# Side-chain edits at an antibody–transposase interface

Target, a degenerate transposase from bacteria: MTIQLSDLGQVYLVCGKTDMRQGIDSLAYLIKSQFNLDPFSGQVYLFCGGRKDRFKALYWDGQGFWLLYKRFENGKLTWPNNEEEVKALTSEQVDWLMKGFSIIPKINVSKSRDFY

Starting antibody Fv: VH: QVQLVQSGAEVKKPGSSVKVSCKASGGSSSIVLVSWVRQAPGQGLEWMGGIDLFRDTTNYAQKFQGRVTITADESTSTAYMELSSLRSEDTAVYYCARLLYSLQGAKILDIWGQGTMVTVSS VL: DIQMTQSPSTLSASVGDRVTITCRASQSIDEYLAWYQQKPGKAPKLLIYKADILQSGVPSRFSGSGSGTEFTLTISSLQPDDFATYYCQQDDDLPYTFGGGTKVEIK

Modelled complex:
């Protein structure tokens, strides 16, 4: 069974390097204080640290917080480091993330494709 | 951007109380965490306490425990600090500052009010 | 409460000098230390957080280092705009206490 984050709500990617030692409360404070977003909104917030092989997803289900922590055994994520920005992900981008592919596709010389 | 605007200067007698307001305005303003810091003339910064509207808690430095009350009104985006039983040693500039969590887990005071001078004289 | 001790309390320097200010915590605060600059009549301004990360818009001549109980703020080449008072603050544990300050004056 594959977890479908996009079925839970809009998935937001928190850009930059997040300290992954933070738990539910610290990450909720980060979402509210830094970005003025609602951690109780039912949206999914994604975080990545310096190791780039794992991410956390913070989700409020109406009864409690879930903190999903996924580690990829092979490969590394390409995570945007636009300082202190939050980007909405499409369902396709969420699918690539959940399969362990890069969230930001590589750009060849004749074509550019931004992930934000 | 977000600004913190404090109430005006006050002159108080010993034994009375003062209540300083701190209103967040501009942009998409939200007060979740606010700290109060004071500075006596020619002296350093002194953290007094803070309010956490996310968890409905307050924390006070032990020096001010029992004399300071920090409250807030989310509907007006305004925080308040009340200091009672004033003494001449309480003459200071009182600042409010927004506290936020950085991506690295630091708790930083990134936006400060302009300060409110409180003079306690007999 | 965690006590923060700053030294020196006053420092005289000339434009172009390298300035170093130290801050000591009464117990380990890991890297949870911030530096603030304050000019007369103004509110403090955040310079550095998490011991060594520059706040956006702060000139690169400012740097921080340290962990545990010993921390430094360095200004590599002092500019006229840098004559001010500097405060450290720990943000590891409540209450978030400040150091006593270091006034940097024109020699």

The site comprises a helical stretch from D25 to F35, the strand and loop before it (V14 to Q22), and loop residues N36, P39, F40 and E84. Binder residues carry the prefix H: (heavy) or L: (light), and target residues have none. Numbering is sequential along each chain. All structures and binding outcomes here come from computation, and none has been measured.

## 1. H:L100I + H:Y101L

In the starting CDR-H3, H:L100 rests on S33, while H:Y101 lies against S26, Y29 and L30 and hydrogen-bonds to S33 through its backbone. The variant is predicted to bind better and becomes the incumbent.

Both new residues keep these contacts, so the aromatic ring appears dispensable. Hydrogen bonds form from the H:L103 backbone to Q34 and from H:Q104 to E84, while the L:K50 salt bridge to D19 is lost. The loop may sit better, but neither edit can be credited alone.

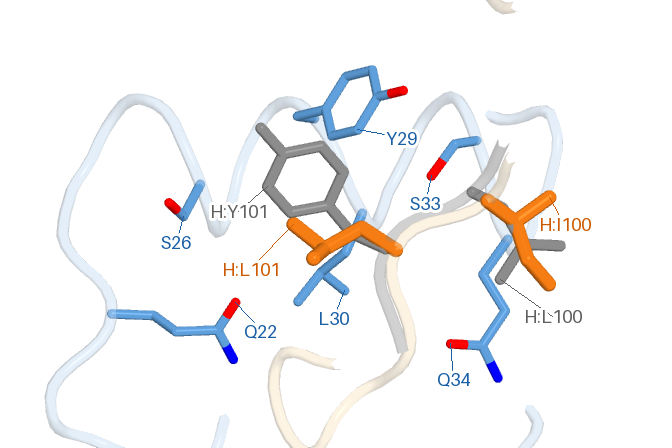
H:L100I + H:Y101L beside S26, Y29, L30 and S33, with old side chains gray, new ones orange and target residues blue. Here and below, any dashes link polar atoms that lie close in one sampled model; only those that persist from model to model count as bonds in the text.

## 2. H:L103I

H:L103, in CDR-H3, nestles among V14, G16, L30, F35 and E84, with backbone hydrogen bonds to D19, Q22 and Q34. Predicted affinity is far lower with isoleucine, and no reliable complex emerges. Branching next to the backbone may fit this pocket poorly despite the similar hydrophobicity.

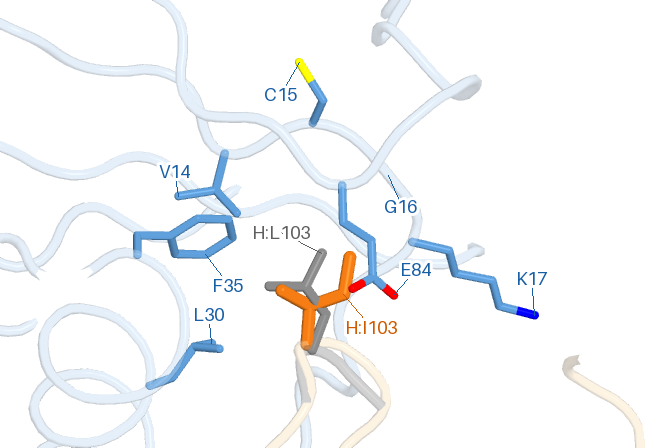
H:L103I among V14, G16, L30, F35 and E84.

## 3. H:V32L + H:L101S + L:Y32N

H:V32 in CDR-H1 touches K32, H:L101 covers S26, Y29 and L30, and L:Y32 in CDR-L1 grazes D19 and R21. The combination is a much poorer predicted binder.

H:L32 adds contact with Y29, but H:S101 loses S26 and L:N32 has no lasting partner. Serine plausibly leaves too much of the helix's nonpolar surface uncovered, although the other edits may contribute.

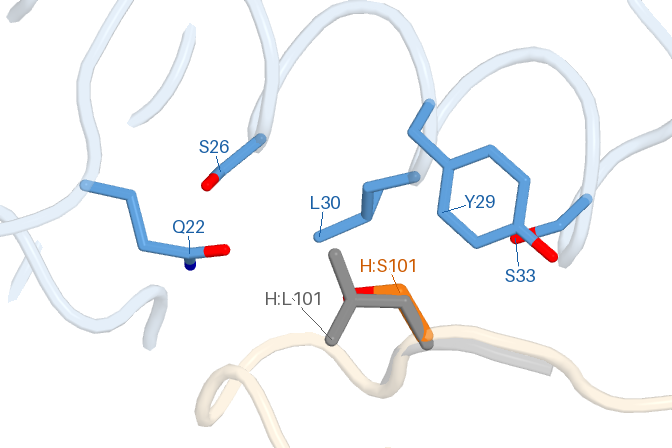
H:L101S facing S26, Y29, L30 and S33.

## 4. H:F54I + H:R55E + H:S102T

In the incumbent's CDR-H2, H:F54 contacts A28, Y29 and F40, and H:R55 leans on Y29. H:S102 in CDR-H3 skims Q22, L30 and Q34. Together the edits are expected to hurt.

H:I54 touches D25 and Y29 but gives up A28 and F40, while H:T102 stays peripheral. H:E55 hydrogen-bonds to S26 but brings negative charge near D25. Repulsion and lost aromatic packing may outweigh a new salt bridge from L:D92 to R21.

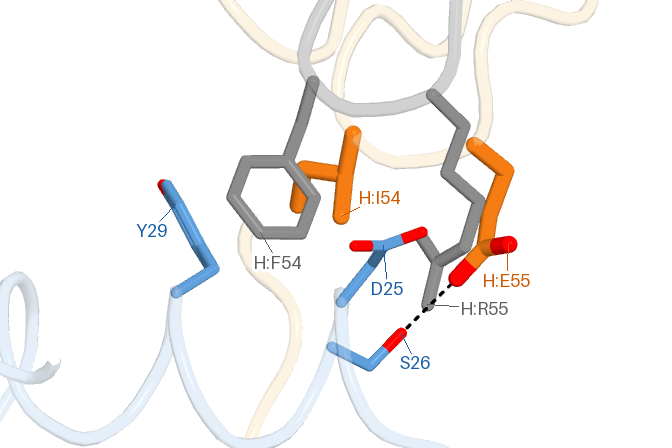
H:F54I + H:R55E near D25, S26 and Y29, with the old binder superimposed on the new pose.

## 5. H:S30L + H:L103I

H:S30 in CDR-H1 only brushes K32, whereas H:L103 fills the pocket beside L30 and F35. The pair is predicted to bind far worse, and its placement is uncertain. H:L103I had a similar effect alone, so little can be learned about H:S30L.

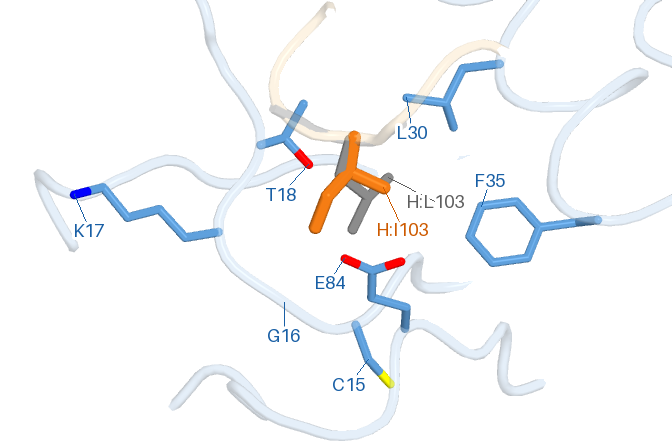
H:L103I beside G16, K17, L30 and F35.

## 6. H:R55W

H:R55 lies against Y29. Tryptophan in its place is expected to hurt greatly, and the model settles on no dependable pose. The rigid indole may be hard to accommodate among this incumbent's side chains, but there are no contacts to confirm that.

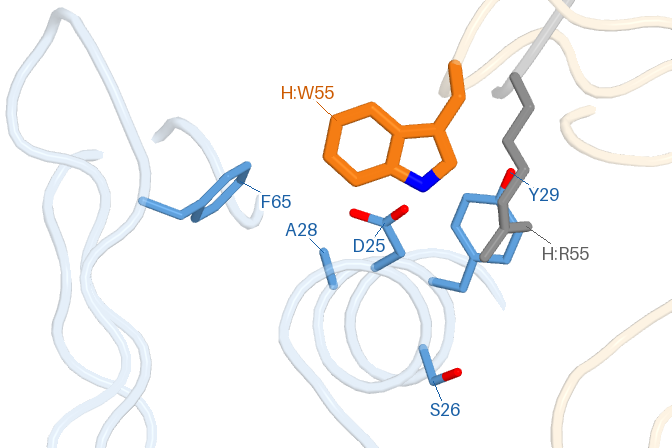
H:R55W near D25, S26, A28 and Y29.

## 7. H:S28T + H:R55T + H:L103D

H:S28 in CDR-H1 hydrogen-bonds to N36, H:R55 touches Y29, and H:L103 meets V14, L30 and F35. Predicted affinity is much lower, with no trustworthy bound structure. Burying aspartate among nonpolar residues is a likely cost, though it is not tested separately.

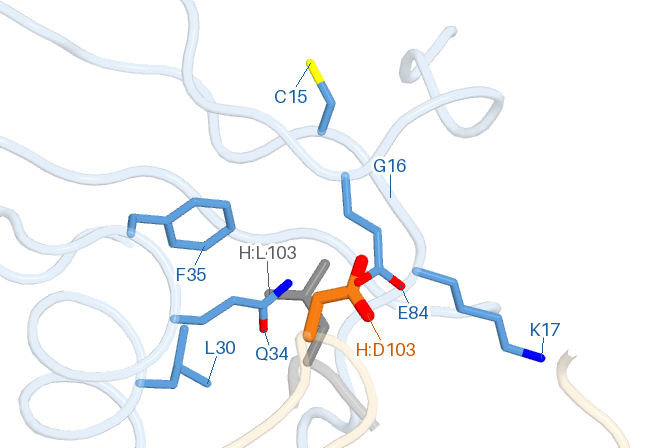
H:L103D near G16, L30, F35 and E84, with the variant superimposed on the earlier design's pose.

## 8. H:I100F

H:I100 sits against S33 on the helix. The phenylalanine variant is a far poorer predicted binder and cannot be placed with confidence. The space beside S33 may be too tight for a ring.

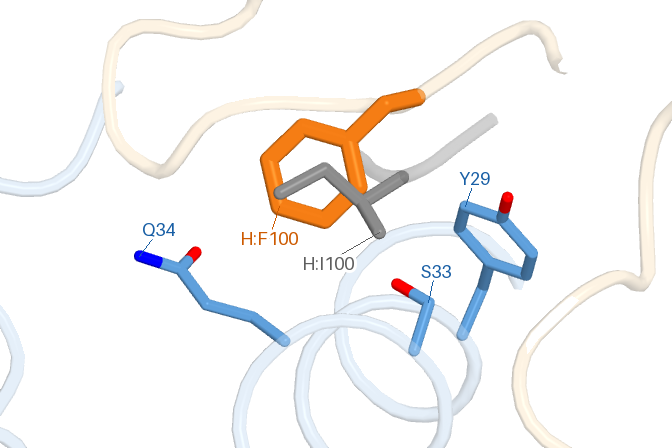
H:I100F beside Y29, S33 and Q34.

## 9. H:S28A + H:L103Q

These edits replace the serine bonded to N36 and the leucine in the pocket lined by V14, L30 and F35. The variant is predicted to bind worse.

H:A28 makes no stable contact. H:Q103 still touches L30 and F35 and hydrogen-bonds to T18 and the C15 backbone, but loses V14, G16 and E84. The H:Q104 bond to E84 also disappears. The new polar contacts probably do not repay these losses.

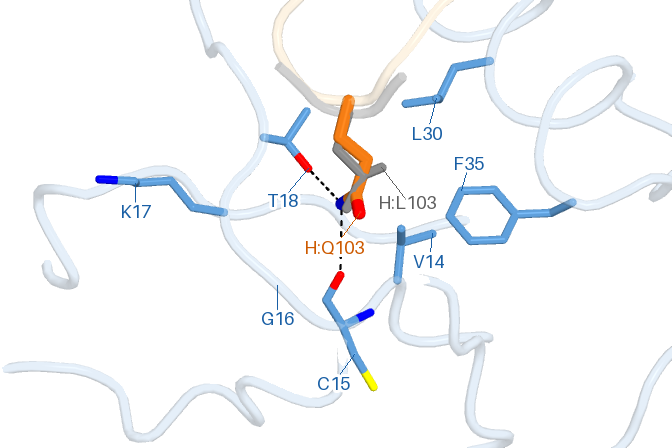
H:L103Q among C15, T18, L30 and F35.

## 10. H:R55N + H:S102K + H:Q104H

H:R55 contacts Y29, H:S102 lightly touches Q22, L30 and Q34, and H:Q104 hydrogen-bonds to E84. The set is expected to hurt severely. The model finds no convincing arrangement, so contacts cannot identify the cause.

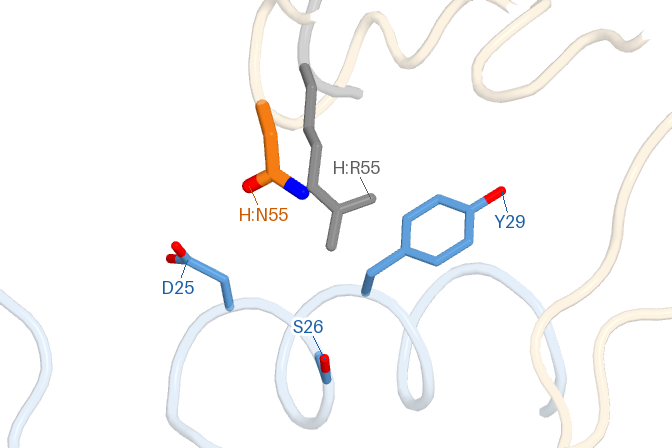
H:R55N near D25, S26 and Y29.

## 11. H:S102L + H:L103K

H:S102 sits at the margin near Q34, next to H:L103 and its contacts with V14, L30 and F35. With both replaced, predicted affinity is lower.

H:L102 settles against Q34, and L:Y32 gains hydrogen bonds to D19 and R21. H:K103 keeps the backbone bonds and adds a bond to the C15 backbone, but loses V14 and F35, while H:Q104 releases E84. As with glutamine, a polar tip seems a poor substitute for leucine's packing.

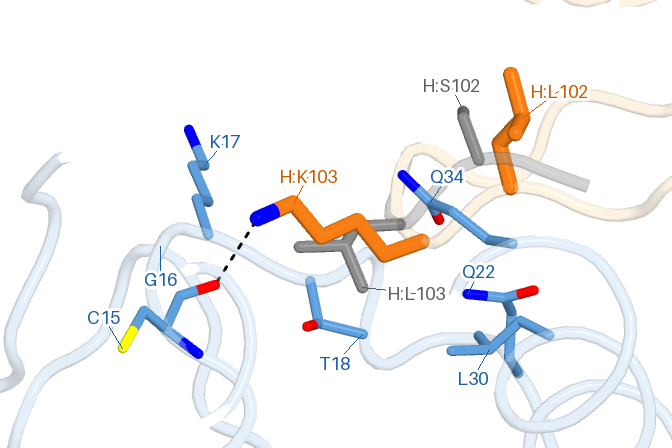
H:S102L + H:L103K beside C15, T18, L30 and Q34.

## 12. H:F54Y + H:L99V + H:S102I

H:F54 lies against A28, Y29 and F40. In CDR-H3, H:L99 has no consistent target contact and H:S102 grazes Q22, L30 and Q34. This design is predicted to bind much worse, with its pose unresolved. The added hydroxyl may crowd the H:F54 patch, or two β-branched residues may distort CDR-H3.

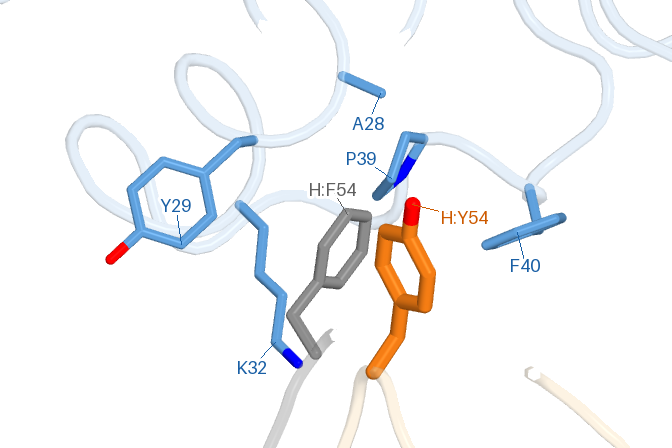
H:F54Y among A28, Y29, K32, P39 and F40.

## 13. H:L33A

H:L33 in CDR-H1 touches Y29 in the starting design but has no persistent target contact in the incumbent. The alanine variant is a far better predicted binder and becomes the incumbent.

H:A33 itself scarcely reaches Y29. Elsewhere, H:V32 gains contact with S33, H:L103 gains K17, and the L:K50 salt bridge to D19 returns. Removing bulk probably lets the surrounding loops sit more snugly on the target.

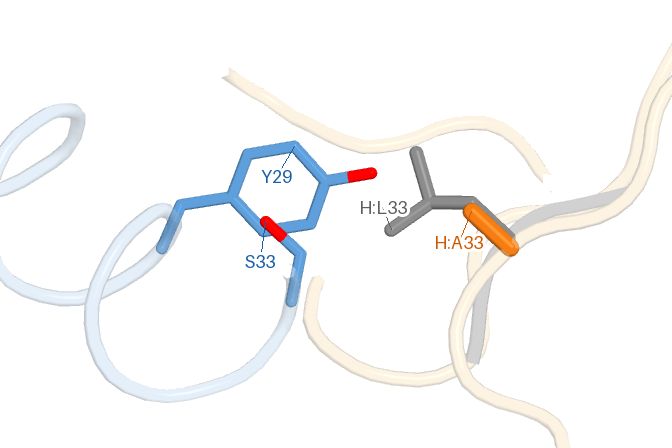
H:L33A beside Y29 and S33.

## 14. H:S30Y + H:R55W + H:A106S

H:S30 brushes K32 and N36, H:R55 rests on Y29, and H:A106 in CDR-H3 has no regular target partner. Predicted affinity is higher, and all three edits enter the incumbent.

H:W55 spreads over D25 and Y29, whereas H:Y30 only grazes N36 and H:S106 stays unengaged. The broad indole is a plausible contributor, yet the same edit alone is strongly disfavored in trial 6. H:L33A may have made room for it, or the accompanying edits may matter.

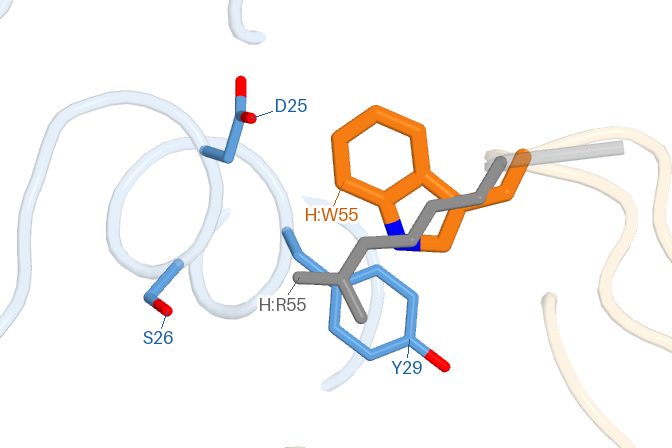
H:R55W beside D25, S26 and Y29.

## 15. H:I100Y

H:I100 now contacts both S33 and Q34. With tyrosine, the design is predicted to bind far worse.

H:Y100 touches and hydrogen-bonds to Q34, but H:L101 loses its backbone bond to S33, and H:L103 loses V14 and F35. Together with trial 8, this suggests that a ring here displaces CDR-H3.

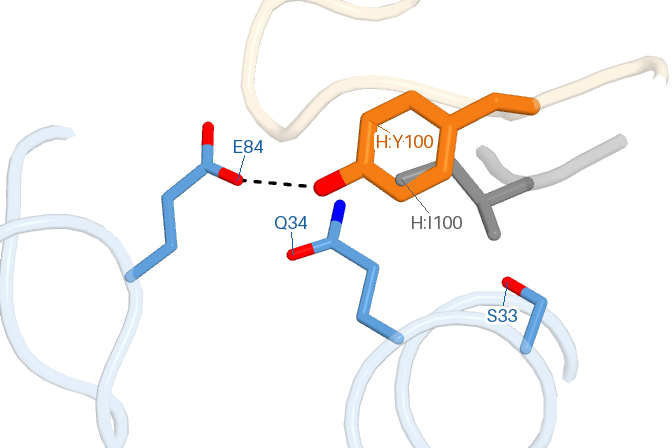
H:I100Y near S33, Q34 and E84.

## The resulting design and the target's preferences

The best design is that of trial 14, carrying H:S30Y + H:L33A + H:R55W + H:L100I + H:Y101L + H:A106S. It is predicted to bind far better than the start, with a confidently modelled interface.

Its sequence: VH: QVQLVQSGAEVKKPGSSVKVSCKASGGSSYIVAVSWVRQAPGQGLEWMGGIDLFWDTTNYAQKFQGRVTITADESTSTAYMELSSLRSEDTAVYYCARLILSLQGSKILDIWGQGTMVTVSS VL: DIQMTQSPSTLSASVGDRVTITCRASQSIDEYLAWYQQKPGKAPKLLIYKADILQSGVPSRFSGSGSGTEFTLTISSLQPDDFATYYCQQDDDLPYTFGGGTKVEIK

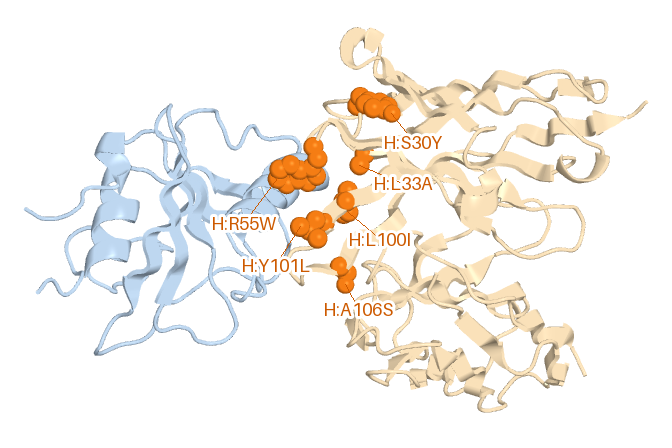
The final complex, with the target pale blue, the binder pale orange and side chains that differ from the start as orange spheres.

The predictions favor an aliphatic face on CDR-H3. H:I100 and H:L101 cover the helix, while H:L103 fills the pocket by V14, L30 and F35 and bonds to D19 and Q22 through its backbone. Around Y29, they favor aromatic H:F54, which reaches P39 and F40, and a small residue at H:33. H:W55 is favored only in a design that also has H:A33, H:Y30 and H:S106. H:V32 adds packing against K32 and S33, and polar links join H:D52 to Y29, H:Q104 to E84 and L:K50 to D19.

The predictions most clearly disfavor aromatic rings at H:100 and isoleucine at H:103. Combined edits also argue, less directly, against polar or charged residues at H:103, serine at H:101, replacing H:F54, and negative charge near D25.